Researcher: The target is a heavy-metal-associated domain-containing protein from Bizionia myxarmorum: MRLTNSLNFNHYIMIDTYTISGMTCSGCKKSVEEALLKLEAIDAVNINLETAEAKITMNKKVEMAILQDALSGSYTISKKEKSHIFKRFKI

The starting antibody Fv, with its heavy chain (HC) and light chain (LC) each numbered sequentially, is: VH: EVKLVESGGGLVQPGGSLSLSCAASGFTFGDYTMTWVRQPPGKALEWLALIRRKKKRGTTEYSASVKGRFTISRDNSQSILYLQMNALRAEDSATYYCTRLDNGIDALDYWGQGTTLTVSS VL: DIQMTQSPASLSVSVGETVTITCRATKNVYKMLAWYQQKQGRSPQLLVYAADNLADGVPSRFSGSGSGTQFSLRINSLQSEDFGNYYCQHVYGPPYTFGGGTKLEIK

A model of the two together, with the target as the first chain:
Amino acid sequence: MRLTNSLNFNHYIMIDTYTISGMTCSGCKKSVEEALLKLEAIDAVNINLETAEAKITMNKKVEMAILQDALSGSYTISKKEKSHIFKRFKI
Amino acid sequence: EVKLVESGGGLVQPGGSLSLSCAASGFTFGDYTMTWVRQPPGKALEWLALIRRKKKRGTTEYSASVKGRFTISRDNSQSILYLQMNALRAEDSATYYCTRLDNGIDALDYWGQGTTLTVSS
Amino acid sequence: DIQMTQSPASLSVSVGETVTITCRATKNVYKMLAWYQQKQGRSPQLLVYAADNLADGVPSRFSGSGSGTQFSLRINSLQSEDFGNYYCQHVYGPPYTFGGGTKLEIK
Repeated sequence: MRLTNSLNFNHYIMIDTYTISGMTCSGCKKSVEEALLKLEAIDAVNINLETAEAKITMNKKVEMAILQDALSGSYTISKKEKSHIFKRFKI
Repeated sequence: EVKLVESGGGLVQPGGSLSLSCAASGFTFGDYTMTWVRQPPGKALEWLALIRRKKKRGTTEYSASVKGRFTISRDNSQSILYLQMNALRAEDSATYYCTRLDNGIDALDYWGQGTTLTVSS
Repeated sequence: DIQMTQSPASLSVSVGETVTITCRATKNVYKMLAWYQQKQGRSPQLLVYAADNLADGVPSRFSGSGSGTQFSLRINSLQSEDFGNYYCQHVYGPPYTFGGGTKLEIK
């Protein structure tokens, strides 16, 4: 959901945690990071291989289907229900 | 007012090189992904390359038609976008546009007037 | 890479008519589709973003529709200033390919 008009969202940050299965090596981590970062709305991806968790920083909401489509068929992404972090500071 | 002004076009022989620049004003340049698009005379628009905004560390993407021959770059302190073009071919003859990607709307919202490159033997 | 097929390539129509231009993507681009207008001798200008949102200053006789792989631009009650070239473009992920264009001419 957009929280502002249709203007530039560069000062708005959404951070959500996801589970990405299928990442079995450090090369897989890099491949997943690169694929997600091709999406213009994604500012950063931080992956913990041991927990299979990805913390994704977005400048606007990105639907789960779009995240899944950006990944190769070997990887499955699902939203972790533990936390939803909104940063509401506007500059 | 957002303004984009391209320069550096001209006449070049095949195999030659040329550098284009685009002066940006009226917005915080480093906050935007910038794009080069070209249009051969009487032909369709062709997306060429992007260089990402500062927060995404200025990573680049290229179309297959120019990858390895063209290099996009930016100077955020001077608000200038560049396109270095090497190994030029006749099919590179076109008007080259500088344009801004607005990631809030996912579109190229501002375009320069274009600069024309002619590659002729 | 995602290819965009735009049709028709050209149209010859009269002022006051309604036209529809279509754009097909080879892969689901969701609503990440823009339309641009280019008048003779001028730079392209954004008309529609996110498939169905009009850019600022665009007359309401223009409308965009579609999602996924099928998109349309409709121009109702065509005006003399509407003649020129129209392009679709996806912005799903690079390369951000354009359609082949539609030339709209006065009959």

Modeller: All structures and binding changes here are computed, not measured, and come from a model's assessment of each variant's interface.

Researcher: What happens with HC R52Y, in CDR-H2, together with HC G104A, in CDR-H3?

Modeller: Predicted binding is unchanged. HC R52 only grazes target L37, K38 and E40, whereas the tyrosine hydrogen-bonds to the K38 backbone. Alanine, like glycine, hardly reaches target F9 and K60. HC K56 loses its packing against target I42, which may offset the new bond. Neither replacement is kept.

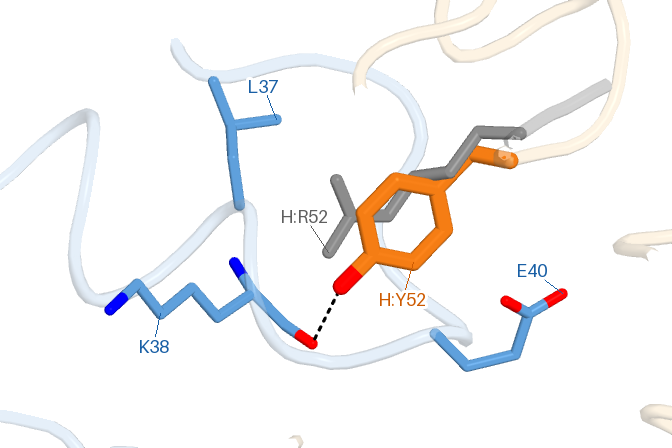
HC R52Y near target L37, K38 and E40, with the old side chain gray, the new one orange and target residues blue. Here and below, any dashes link polar atoms that lie close in one sampled model; the text goes by what most predictions agree on, which may be fewer bonds.

Researcher: And HC R53H, in CDR-H2?

Modeller: Predicted binding is weaker. The arginine forms salt bridges with target E40 and D43 and hydrogen-bonds to the E40 backbone. Histidine, shorter and mostly neutral, loses these, and HC T33 loses its bond to E40. This acidic patch seems to need a long, positive side chain, so arginine stays.

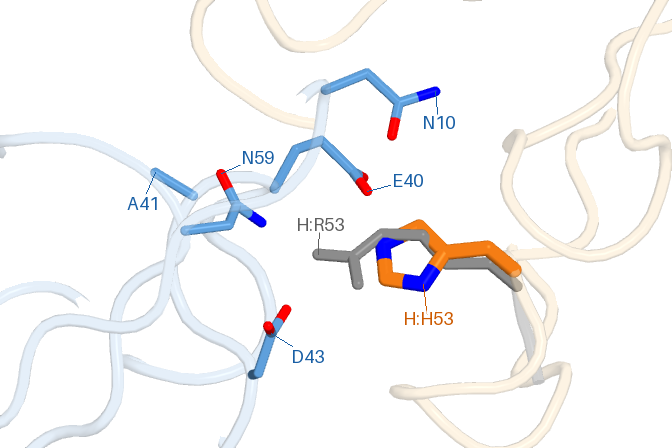
HC R53H near target E40, D43 and N59.

Researcher: How does HC N103D fare in CDR-H3?

Modeller: It is predicted to be damaging. The asparagine hydrogen-bonds to target N10 and rests against E40. Aspartate gives up both, though it bonds to target N59 and keeps the backbone bond to K60. The pose shifts and HC R53 loses its salt bridge with E40, plausibly because the added negative charge repels that glutamate. It is dropped.

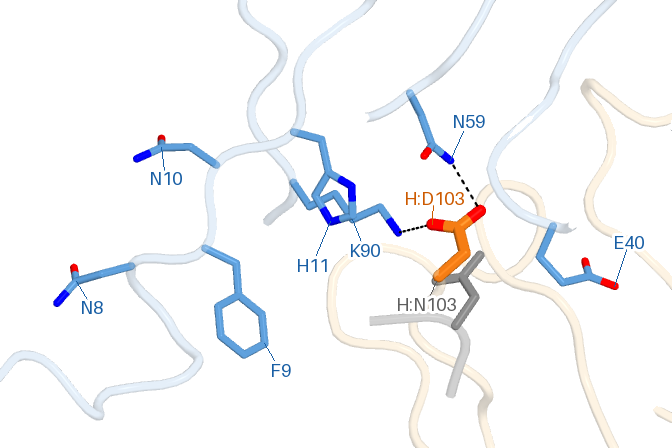
HC N103D near target N10, E40 and N59.

Researcher: What about LC Y30F, in CDR-L1?

Modeller: Predicted binding is stronger. Both rings lie against target A65, I66 and D69 on a helix. Removing the hydroxyl costs hydrogen bonds to D69 and the A65 backbone, but LC Y92 now bonds to D69. The ring therefore appears to matter more than its hydroxyl. This candidate becomes the working design.

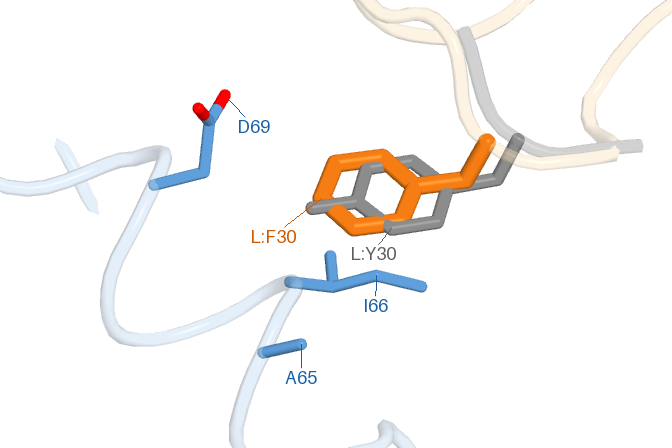
LC Y30F near target A65, I66 and D69.

Researcher: Suppose we combine HC L101R and HC Y110F in CDR-H3.

Modeller: That is a predicted loss. Arginine sits against target E40 as leucine does, without forming a salt bridge. Phenylalanine lacks the tyrosine's hydrogen bond to the target R2 backbone and makes no lasting contact. Either replacement could be responsible, and both are discarded.

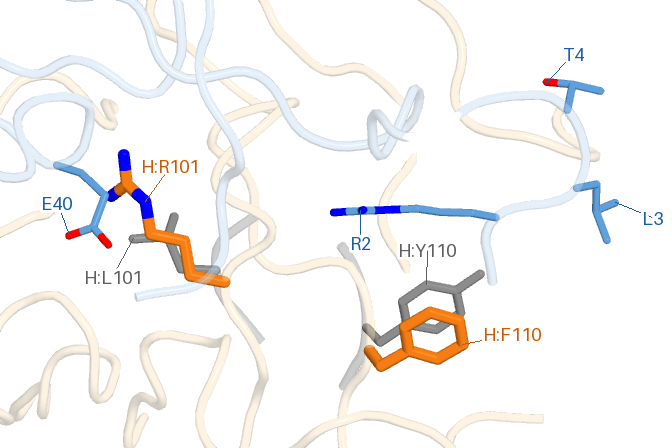
HC L101R and HC Y110F with target R2 and E40.

Researcher: What does HC G104E do?

Modeller: Predicted binding stays about level. Glycine is only marginally in contact with target K60, and glutamate merely brushes N59 and K60 as the pose shifts. No salt bridge forms with the lysine, which may be why the charge adds nothing. The working design keeps glycine.

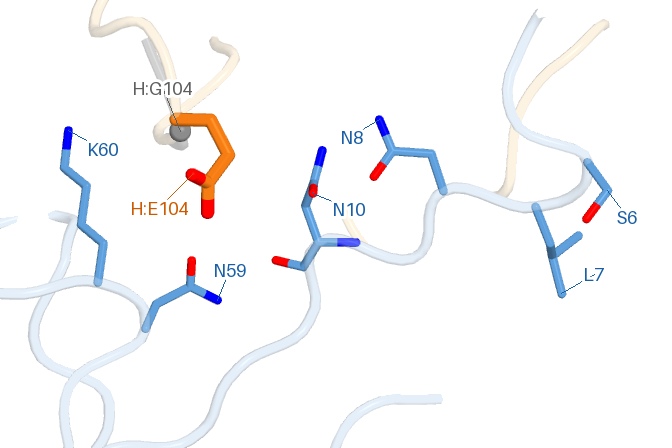
HC G104E near target N59 and K60.

Researcher: And LC D56S, in CDR-L2?

Modeller: It is predicted to be tolerated, with no advantage. Aspartate lies against target L3, while the smaller serine only skims R2. This contact with the target's N-terminus seems to contribute little. The replacement is not adopted.

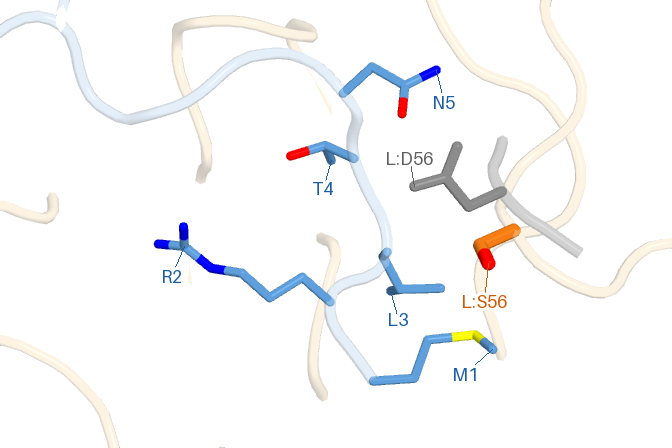
LC D56S near target R2 and L3.

Researcher: How about HC N103S?

Modeller: Predicted binding is improved. Serine preserves the packing against target E40 and the backbone bond to K60. It adds hydrogen bonds to target N10 and N59, which asparagine lacks in the working design, and the HC G104 backbone now bonds to K60 too. A small, uncharged polar group probably lets the loop settle better. It joins the working design.

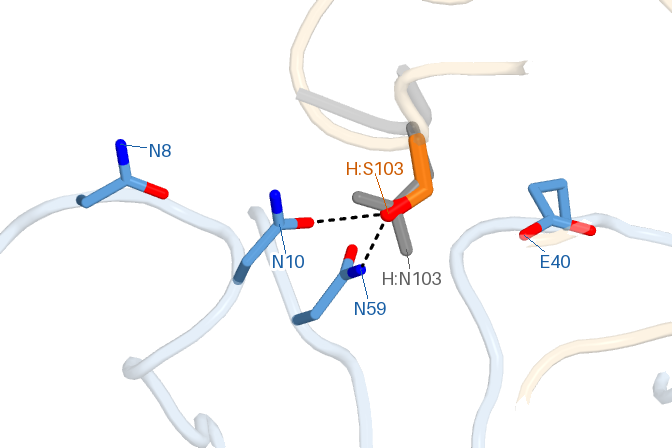
HC N103S near target N10, E40 and N59.

Researcher: What comes of HC K55A, in CDR-H2, with LC F30N?

Modeller: Predicted binding is reduced. HC K55 has only glancing contacts to lose. Asparagine bonds to target E63 and still meets I66, but gives up the ring's contact with A65 and D69. HC S103 also loses its bond to target N10. The missing ring is the likelier cause, though the pair cannot prove it. Neither is retained.

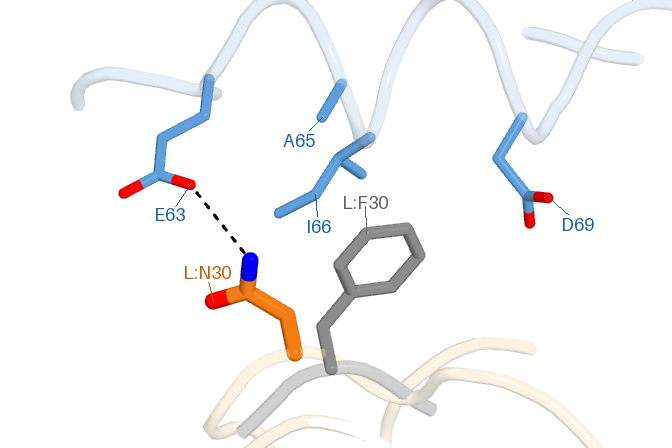
LC F30N near target E63, A65, I66 and D69.

Researcher: And LC F30L alone?

Modeller: The predicted loss is large. Of the target residues that phenylalanine covers, A65, I66 and D69, leucine holds only I66. The pose moves and the bond from HC S103 to target N10 disappears. Hydrophobicity alone seems insufficient against this helix, which apparently suits a broad, flat ring. Phenylalanine stays.

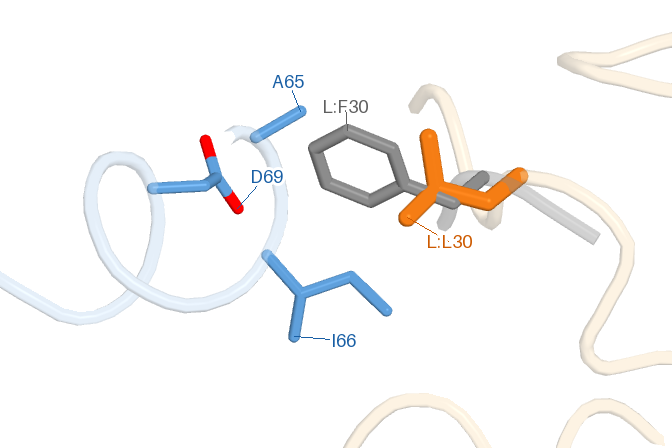
LC F30L near target A65, I66 and D69.

Researcher: What happens with LC Y92D and LC Y96G, both in CDR-L3?

Modeller: Predicted binding is far weaker. LC Y92 hydrogen-bonds to target D69 and the A70 backbone, while LC Y96 lightly contacts target K38 and E40. The candidate has no reliable pose, so its contacts cannot be read. Aspartate might repel D69, and glycine might loosen the loop, but their effects cannot be separated. Both tyrosines remain.

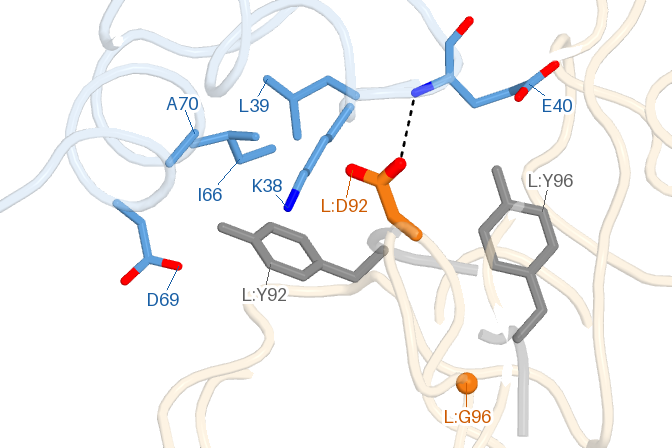
LC Y92D and LC Y96G with target K38, E40, D69 and A70.

Researcher: What about LC Y92H?

Modeller: This one is predicted to be tolerated. Histidine keeps the hydrogen bond to target D69 and loses the one to the A70 backbone, suggesting that a ring able to donate to D69 is enough here. With no predicted gain, the working design keeps tyrosine.

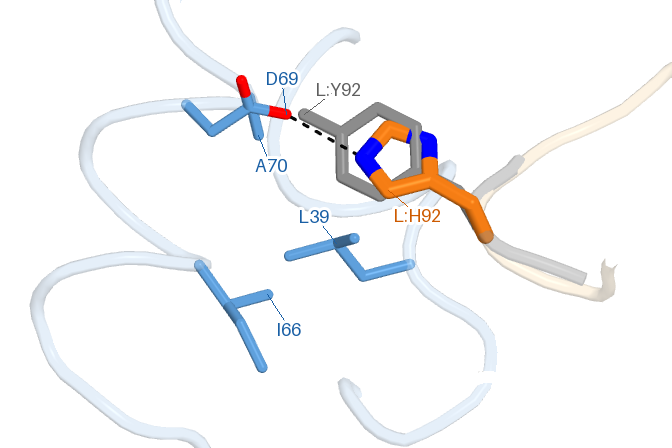
LC Y92H near target D69 and A70.

Researcher: How does HC G104L fare alongside LC G93L, in CDR-L3?

Modeller: The pair is predicted to be advantageous. HC L104 keeps the backbone bond to target K60 and adds packing against N59. LC L93 nestles against target K38 and L39, where glycine has no consistent contact. The added nonpolar surface probably fills gaps, outweighing the lost bond from HC S103 to target N10. Neither leucine can be credited alone, and both enter the working design.

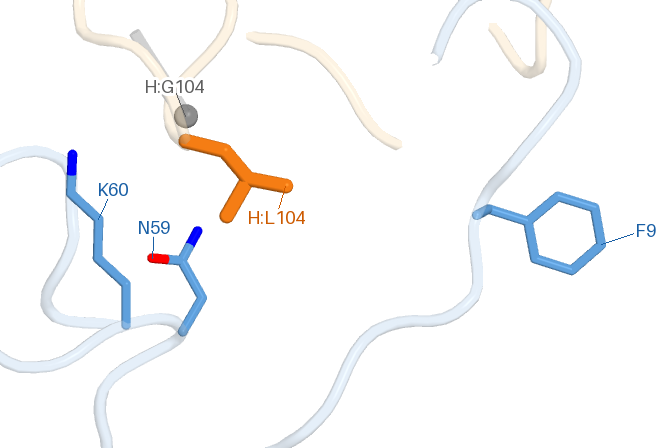
HC G104L near target F9, N59 and K60.

Researcher: And LC F30N with LC L93T?

Modeller: Predicted binding weakens. Asparagine retains target I66 but leaves A65 and D69, while threonine retains target K38 but leaves L39. LC Y92 trades its hydrogen bond to target D69 for contacts with I66. Both smaller, polar side chains cover less of the target, so either may contribute. The candidate is set aside.

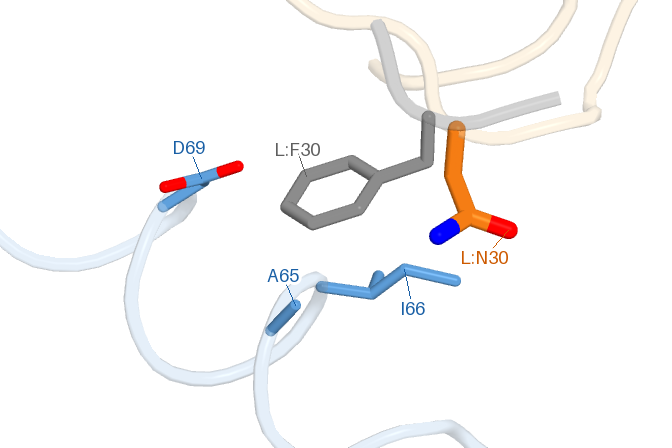
LC F30N near target A65, I66 and D69.

Researcher: What does HC F27W do in CDR-H1?

Modeller: Predicted binding is essentially unchanged. Neither ring makes a persistent contact with the target, so the extra bulk seems to have nothing to engage. It is not carried forward.

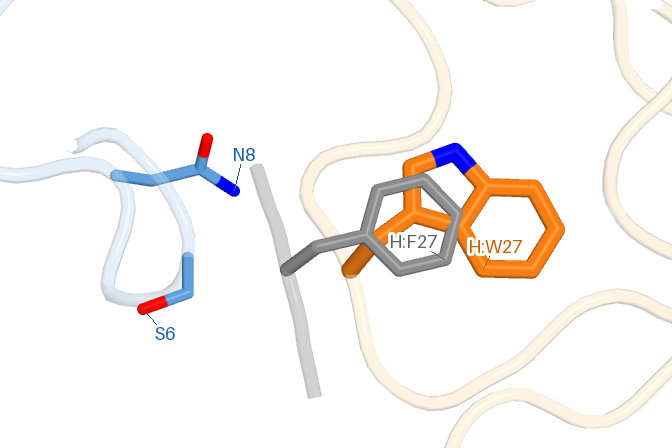
HC F27W with target S6 and N8.

Researcher: And HC R53K?

Modeller: It is predicted to be tolerated. Lysine keeps the salt bridge to target D43 but loses arginine's bonds to E40. HC R52 now pairs with E40 and HC K55 with D43, while HC E61 loses its salt bridge to target K38. Unlike histidine, lysine preserves the positive charge, and its neighbours appear to compensate for the rest. Arginine stays.

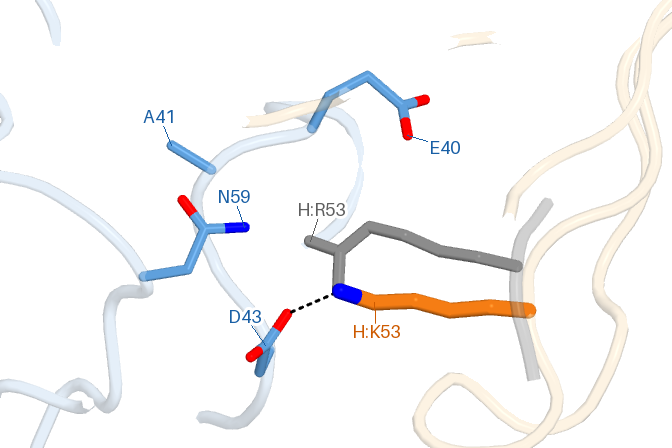
HC R53K near target E40, D43 and N59.

Researcher: Which design is best overall?

Modeller: The one carrying HC N103S, HC G104L, LC Y30F and LC G93L. Its predicted binding is far stronger than the starting design's, and its interface is modelled with confidence: VH: EVKLVESGGGLVQPGGSLSLSCAASGFTFGDYTMTWVRQPPGKALEWLALIRRKKKRGTTEYSASVKGRFTISRDNSQSILYLQMNALRAEDSATYYCTRLDSLIDALDYWGQGTTLTVSS VL: DIQMTQSPASLSVSVGETVTITCRATKNVFKMLAWYQQKQGRSPQLLVYAADNLADGVPSRFSGSGSGTQFSLRINSLQSEDFGNYYCQHVYLPPYTFGGGTKLEIK

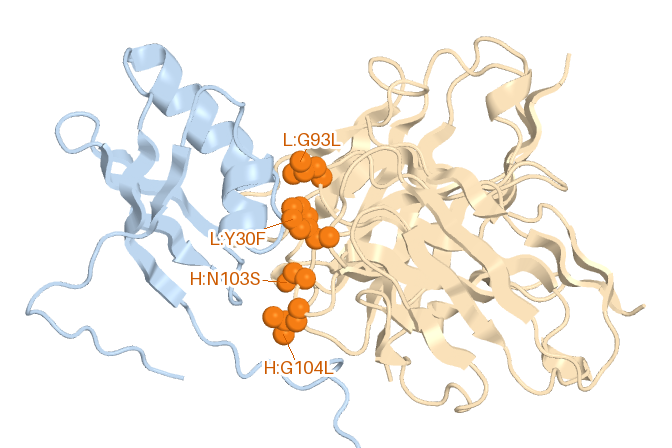
The whole final complex, with the target pale blue, the binder pale orange and side chains that differ from the start as orange spheres.

Researcher: What does this target want from a binder?

Modeller: The predictions favor a long, positive side chain at HC 53, arginine or lysine, facing the acidic patch of target E40 and D43. HC T33 and HC L101 also hold E40, HC K56 bonds to the target backbone at L37, L39 and I42, and HC E61 and HC D106 pair with target K38 and K60 respectively. Those positions are supported mainly by their modelled contacts.

At HC 103, a small, neutral hydrogen-bonding residue is favored beside target N59 and K60. The target helix spanning A65 to A70 is best met by phenylalanine at LC 30 and a ring that can donate a hydrogen bond to D69, tyrosine or histidine, at LC 92. Leucines at HC 104 and LC 93 are favored as a pair, covering target N59, K38 and L39.

The predictions argue against histidine at HC 53, a negative charge at HC 103, removing both tyrosines at LC 92 and LC 96, and giving up the aromatic ring at LC 30.